A phenylalanine, set in a short helical stretch beside an asparagine, marks the site considered here on a triacylglycerol lipase from the Fusarium fujikuroi species complex. The binder is a 94-residue minibinder. All structures and effects on binding are computed, judged from how a structure prediction rates the interface, and none is measured.

Target sequence: MANTATKPWILAISLDHKPFLDDMFEPLMAKIRRRADFLRVEDADSAKHWLSRATPEAILITDEGLTEDQNSHVWHAVLRYVRGGGTAVVMGCFSNFVLPLSIKPFFAQAGLEWCSASYTGETFVLNDAAVDSCSAAKMVPEYSTKAQFLNNVALGDAWYVTDEESNVLSPINARAGESAVAFASVGDGKLGYIGDVNAEHGSNVAVLAMCGLL

Starting binder: MSKERKIKLLRKMLKDYKAAGKPKKLIIQLTLAFLENSYAFFLDIKEDLDEETVDEVKAVVEDFAENEDELTEDEIEEAVEEVIDILVDFYENN

That phenylalanine is the target's F97. The binder's first helix lies against it and against P19, F20 and D23, while its third helix and the preceding loop meet the target's N96 to L99, Y119 and K146. Each mutant is compared with its parent, the best design so far.

The binder's loop residue Y39 rests on the target's F97, V98 and L99 and hydrogen-bonds to the F97 backbone. In what direction, if any, would Y39F move binding? Downward, by the prediction, and no reliable pose emerges. Phenylalanine keeps the ring but lacks the hydroxyl, so that polar tip may help seat the loop.

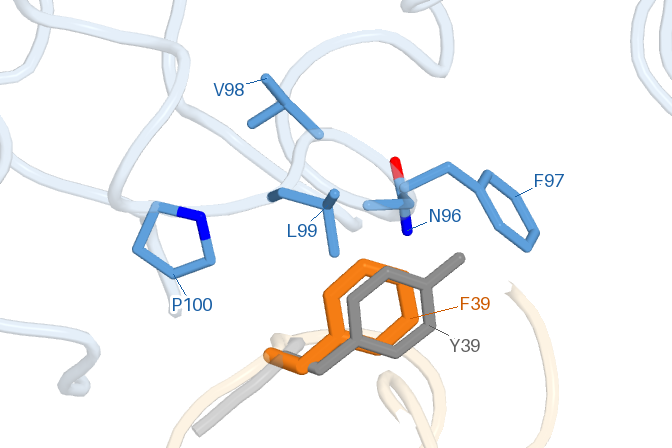
Y39F beside the target's F97, V98 and L99, with the old side chain gray, the new one orange and target residues blue. Each close-up shows one of several predicted models, with close polar atoms joined by dashes; some don't hold up in repeat predictions, and the text doesn't count them.

In the binder's third helix, A40 sits against the target's N96 and Y119, while D44 packs against Y119, hydrogen-bonds to it and forms a salt bridge with K146. Does A40T+D44K hurt or help? It hurts predicted binding, leaving the placement uncertain. Lysine could repel K146, and branched threonine suits helices poorly, but their effects cannot be separated.

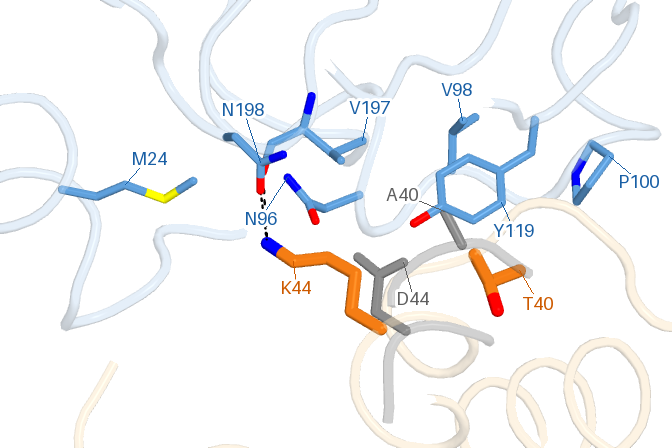
A40T+D44K with the target's N96, Y119, V197 and N198.

Does D44N alone, changing that same partner of Y119 and K146, leave binding intact? Yes, it is essentially untouched in the model. N44 gives up the old contacts and hydrogen-bonds to the target's N198, while the binder's R5 shifts from D23 to M24. The negative charge appears dispensable when a similarly sized polar group finds another partner. The starting design remains the parent.

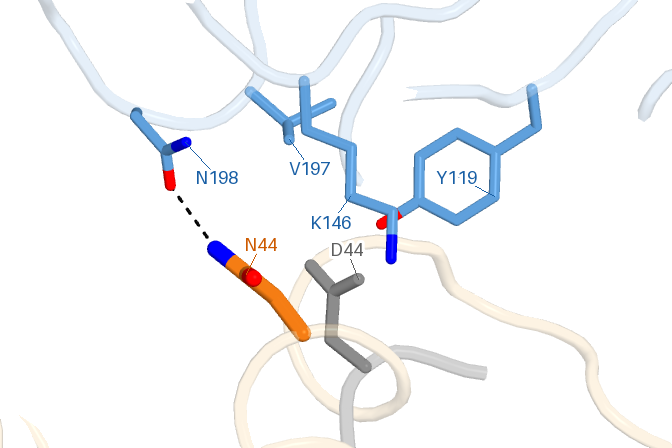
D44N among the target's Y119, K146 and N198.

Also in the third helix, F41 lies against the target's F97 and makes a backbone-to-backbone hydrogen bond with N96, and E47 pairs with K146. Plainly put, does F41M+E47L help or harm? It harms predicted binding severely, and no dependable pose is found. An aromatic ring and a charge disappear together, and either loss could be responsible.

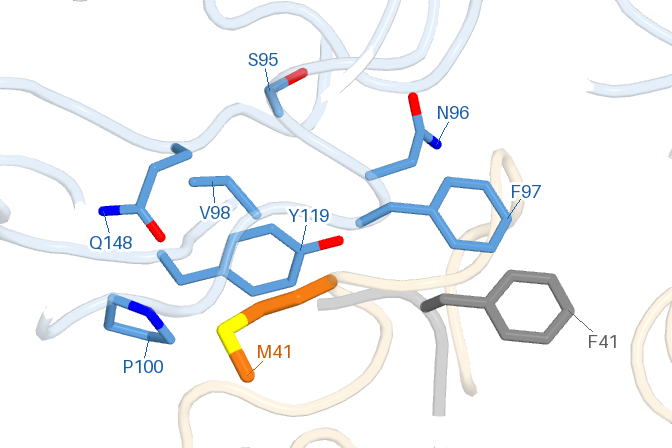
F41M near the target's N96 and F97.

The binder's loop residue S38 only grazes the target's P100. How does predicted affinity change with S38I? It falls sharply, with no trustworthy pose. So faint a contact does not explain this, though a bulky, branched residue might distort the loop leading into the third helix.

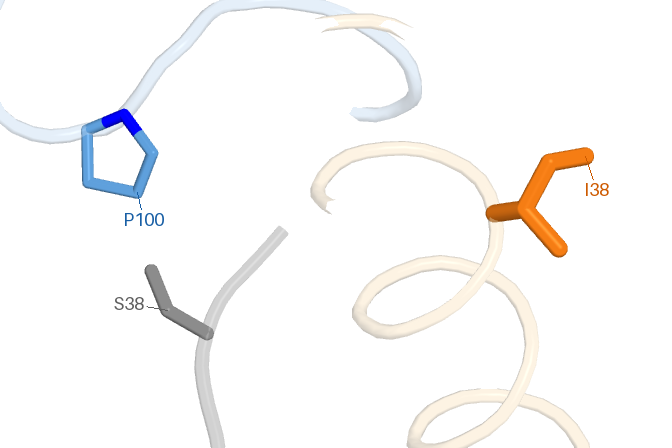
S38I near the target's P100, with the mutant laid onto the parent's pose.

Which way, if any, would A40L move binding, given that the alanine nestles against the target's N96 and Y119? Downward, in the model, and the binder is no longer placed with confidence. Leucine offers more nonpolar surface, but probably fits badly beside the polar groups there.

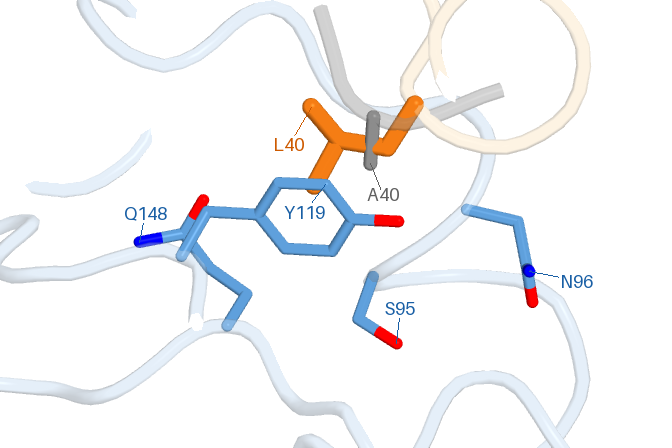
A40L with the target's S95, N96, Y119 and Q148.

Does A40Y, which puts a ring where the methyl group meets N96 and Y119, hurt or help? It hurts predicted binding and yields no convincing pose. Stacking on the target's Y119 is imaginable, but the large, rigid side chain likely lacks room.

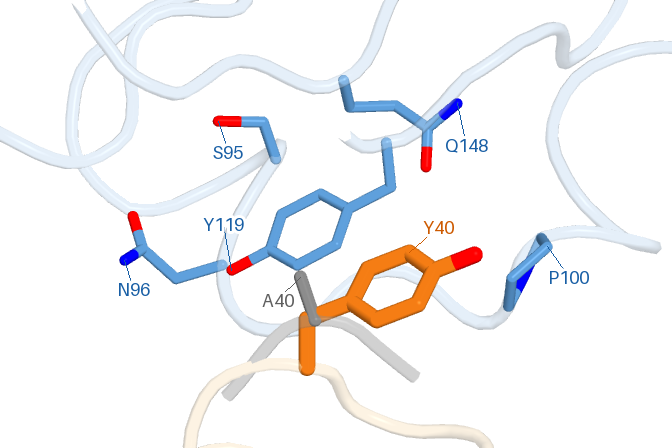
A40Y beside the target's N96, Y119 and Q148.

The binder's Y39 covers the target's F97 to L99, and its E47 pairs with K146. Does Y39W+E47R leave binding intact? No, it impairs predicted binding, and the pose is unresolved. Arginine puts a positive charge near K146 while tryptophan reshapes the loop contact, so this mutant alone cannot assign the blame.

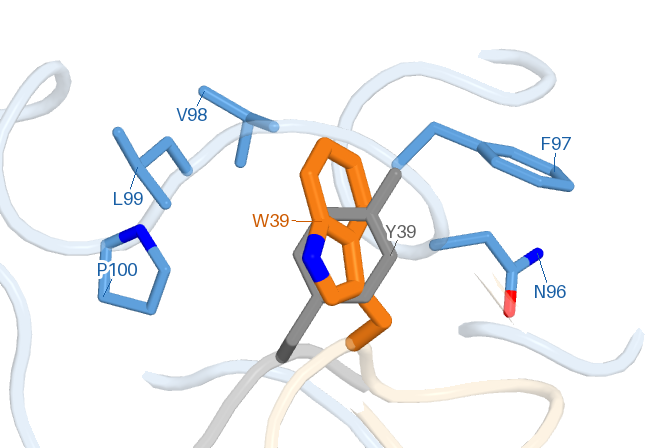
Y39W against the target's F97, V98 and L99.

Does Y39W by itself help or harm, changing only the ring that lies on F97, V98 and L99? It harms predicted binding, again without a reliable pose, so E47R is not needed to explain the previous loss. Together with Y39F, this suggests that aromatic character is insufficient and that tyrosine's shape and hydroxyl suit the spot.

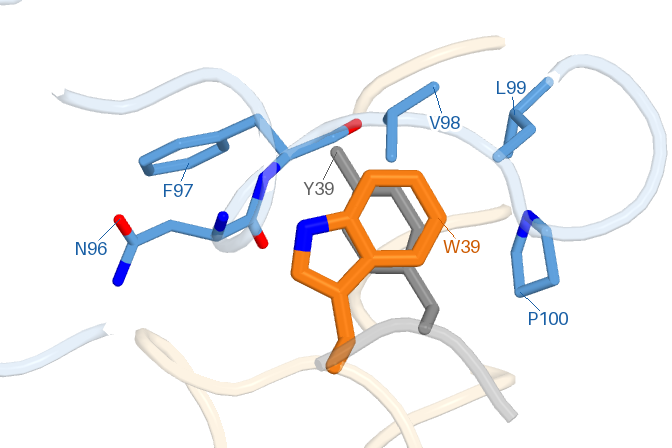
Y39W with the target's N96 through P100.

In the binder's first helix, R5 leans on the target's D23. What happens to predicted affinity with R5Y? It holds steady, and the parent is kept. Y5 packs against F20 and D23 and hydrogen-bonds to D23, so the added contacts bring no clear benefit, perhaps because they merely offset what is lost.

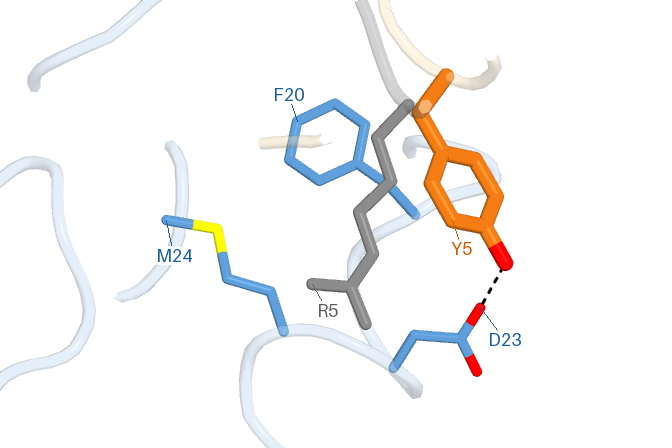
R5Y near the target's F20, D23 and M24.

The binder's D44 engages the target's Y119 and K146. In what direction, if any, would D44W move binding? Steeply downward, according to the model, with no credible pose. Since asparagine is tolerated, the likely trouble is a bulky, mostly nonpolar ring among polar neighbors, more than the missing charge.

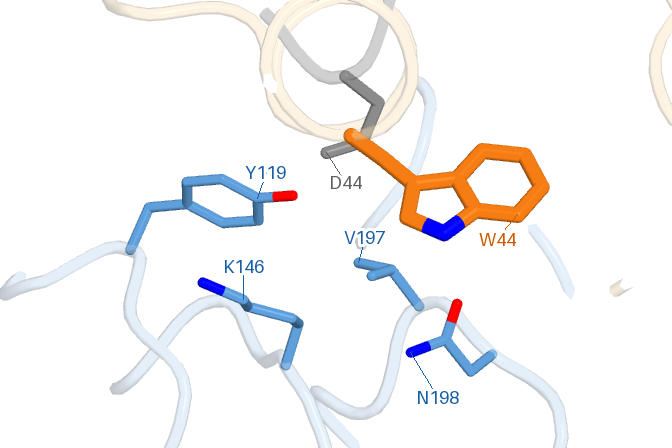
D44W among the target's Y119, K146, V197 and N198.

Does R5Q, which shortens and neutralizes the side chain resting on the target's D23, hurt or help? It helps predicted binding, and this mutant becomes the parent. Q5 makes no lasting contact with the target, so the contacts do not explain the gain. Glutamine may simply be easier to accommodate at this edge.

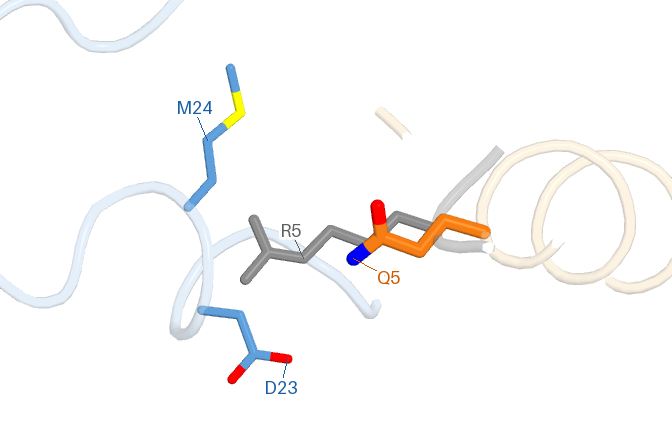
R5Q beside the target's D23 and M24.

With Q5 in place, does A40Q leave binding intact where the alanine touches the target's N96 and Y119? No, it greatly impairs predicted binding, and no firm placement results. An amide could suit these polar surroundings, but glutamine may carry it too far from the helix.

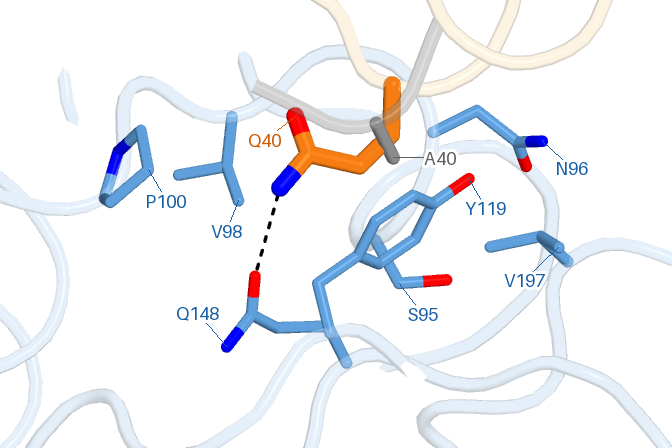
A40Q with the target's S95, N96, Y119 and Q148.

Does A40M, a long, flexible replacement for the methyl group against N96 and Y119, help or harm? It harms predicted binding badly, and the pose is again uncertain. Flexibility apparently cannot make up for excess length and a poor match to nearby polar groups.

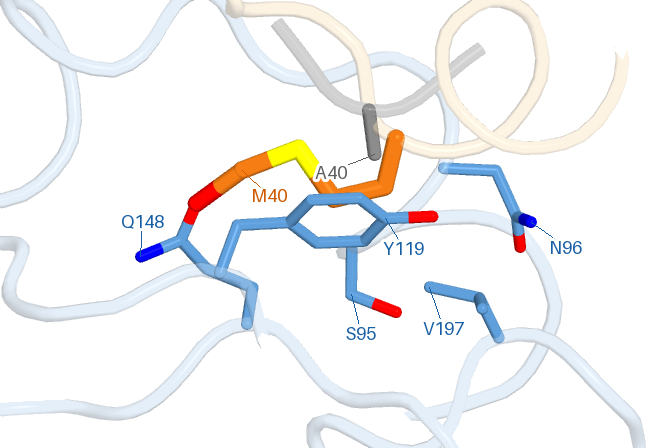
A40M near the target's N96, Y119 and Q148.

How does predicted affinity respond to A40N, at that same contact with the target's N96 and Y119? It rises, and N40 joins Q5 in the parent. Asparagine keeps the packing and adds hydrogen bonds to the S95 backbone and Q148, along with a backbone-to-backbone bond to N96. It is just one carbon shorter than glutamine, so the position seems to reward a compact side chain with polar atoms at a particular reach. Leucine, similar in size, cannot make those side-chain bonds.

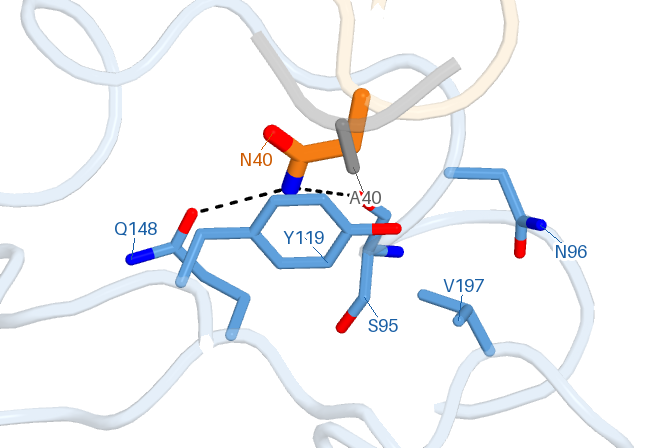
A40N among the target's S95, N96, Y119 and Q148.

In this parent, L9 of the first helix packs against the target's P19 and F20. Which way, if any, would L9N move binding? Upward, by the prediction, and the mutation is carried forward. N9 still touches F20, the binder's M13 now reaches F20 too, its M1 moves from F20 to M24, and its K12 forms a salt bridge with D23. The gain may come from the helix settling differently, since asparagine itself adds no contact.

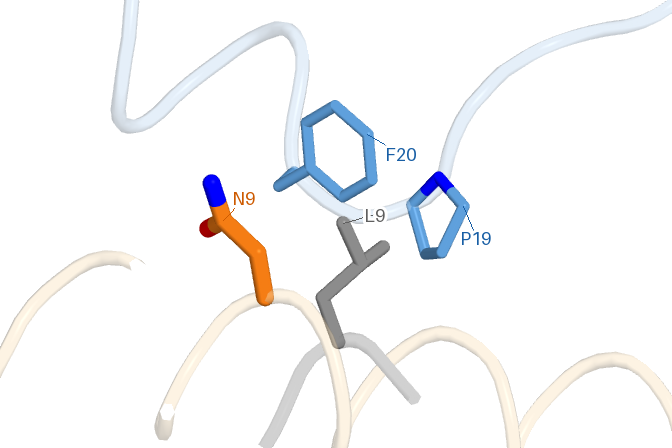
L9N against the target's P19 and F20.

The binder's K12 now lies on the target's P19 and F20 and pairs with D23, while Q29, in the second helix, just brushes E64 and F97. Does K12A+Q29E hurt or help? It helps predicted binding, and both mutations enter the parent. A12 keeps the P19 contact, E29 has no persistent target partner, and Q5 gains a hydrogen bond to D23. A smaller residue may sit more comfortably on P19, but neither mutation can be credited alone.

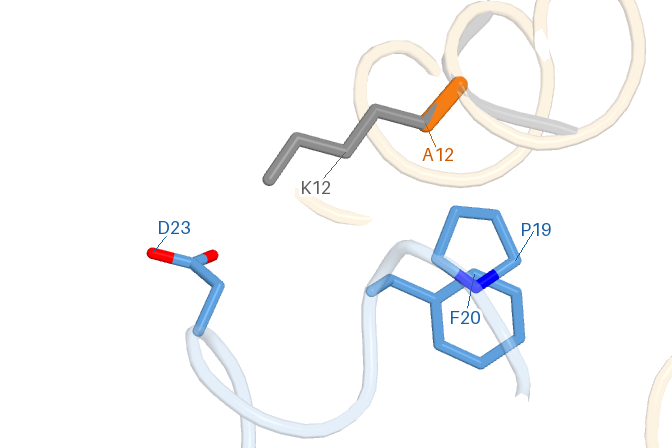
K12A beside the target's P19, F20 and D23.

In the third helix, L43 rests on the target's Y119 and E47 pairs with K146. Does L43F+E47K leave binding intact? Yes, predicted binding barely changes, and the parent stays. Neither new residue holds a target contact, but the binder's F42 picks up F97 and its D44 packs against K146, while F41 loses F20. These shifts may compensate, suggesting that the two original contacts are peripheral.

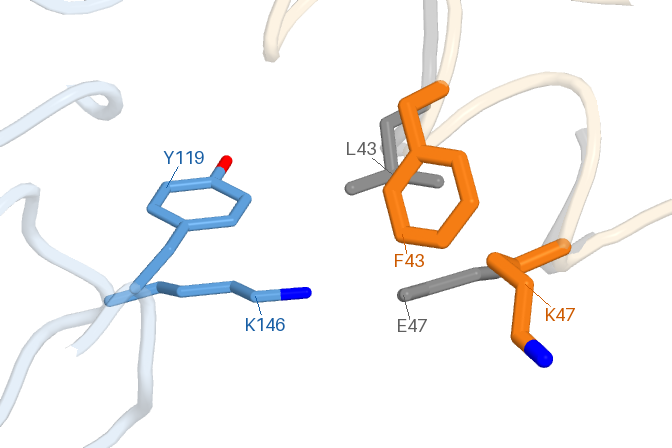
L43F+E47K with the target's Y119 and K146.

The best design overall is R5Q+L9N+K12A+Q29E+A40N. Its predicted binding is far better than that of the start, and its interface is modelled with confidence.

Final binder: MSKEQKIKNLRAMLKDYKAAGKPKKLIIELTLAFLENSYNFFLDIKEDLDEETVDEVKAVVEDFAENEDELTEDEIEEAVEEVIDILVDFYENN

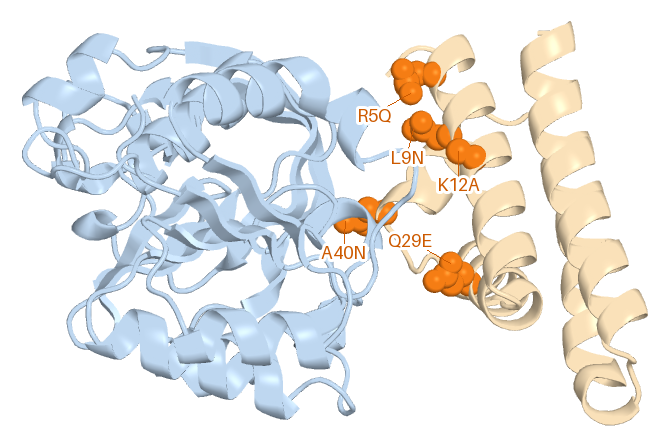
The whole final complex, with the target pale blue, the binder pale orange and side chains that differ from the start as orange spheres.

The predictions favor a binder anchored where its loop enters the third helix. Tyrosine at binder position 39 covers the target's F97 and L99, and does better than phenylalanine or tryptophan, although its starting hydrogen bond is absent from the final model. Asparagine at 40 meets the target's S95, N96, Y119 and Q148. Alanine is workable there, but leucine, tyrosine and especially glutamine or methionine are best avoided. Phenylalanine at 41 lies against the target's F20, N96 and F97 and seems worth keeping, though it is never changed alone.

Around that core, the models favor keeping serine over isoleucine at 38, and a short polar residue at 44, aspartate or asparagine, with no tryptophan. Positions 43 and 47 look more forgiving. Along the first helix, they favor modest, uncharged side chains at 5 and 9 facing the target's D23 and F20, with alanine at 12 on P19, supported only together with glutamate at 29. M13 supplies nonpolar packing on the target's F20 and F97, and the binder's K8 and K25 pair with the target's D23 and D16. Throughout, added bulk brings no predicted gain, and the clearest new bonds come from a small polar group placed within reach of its partners.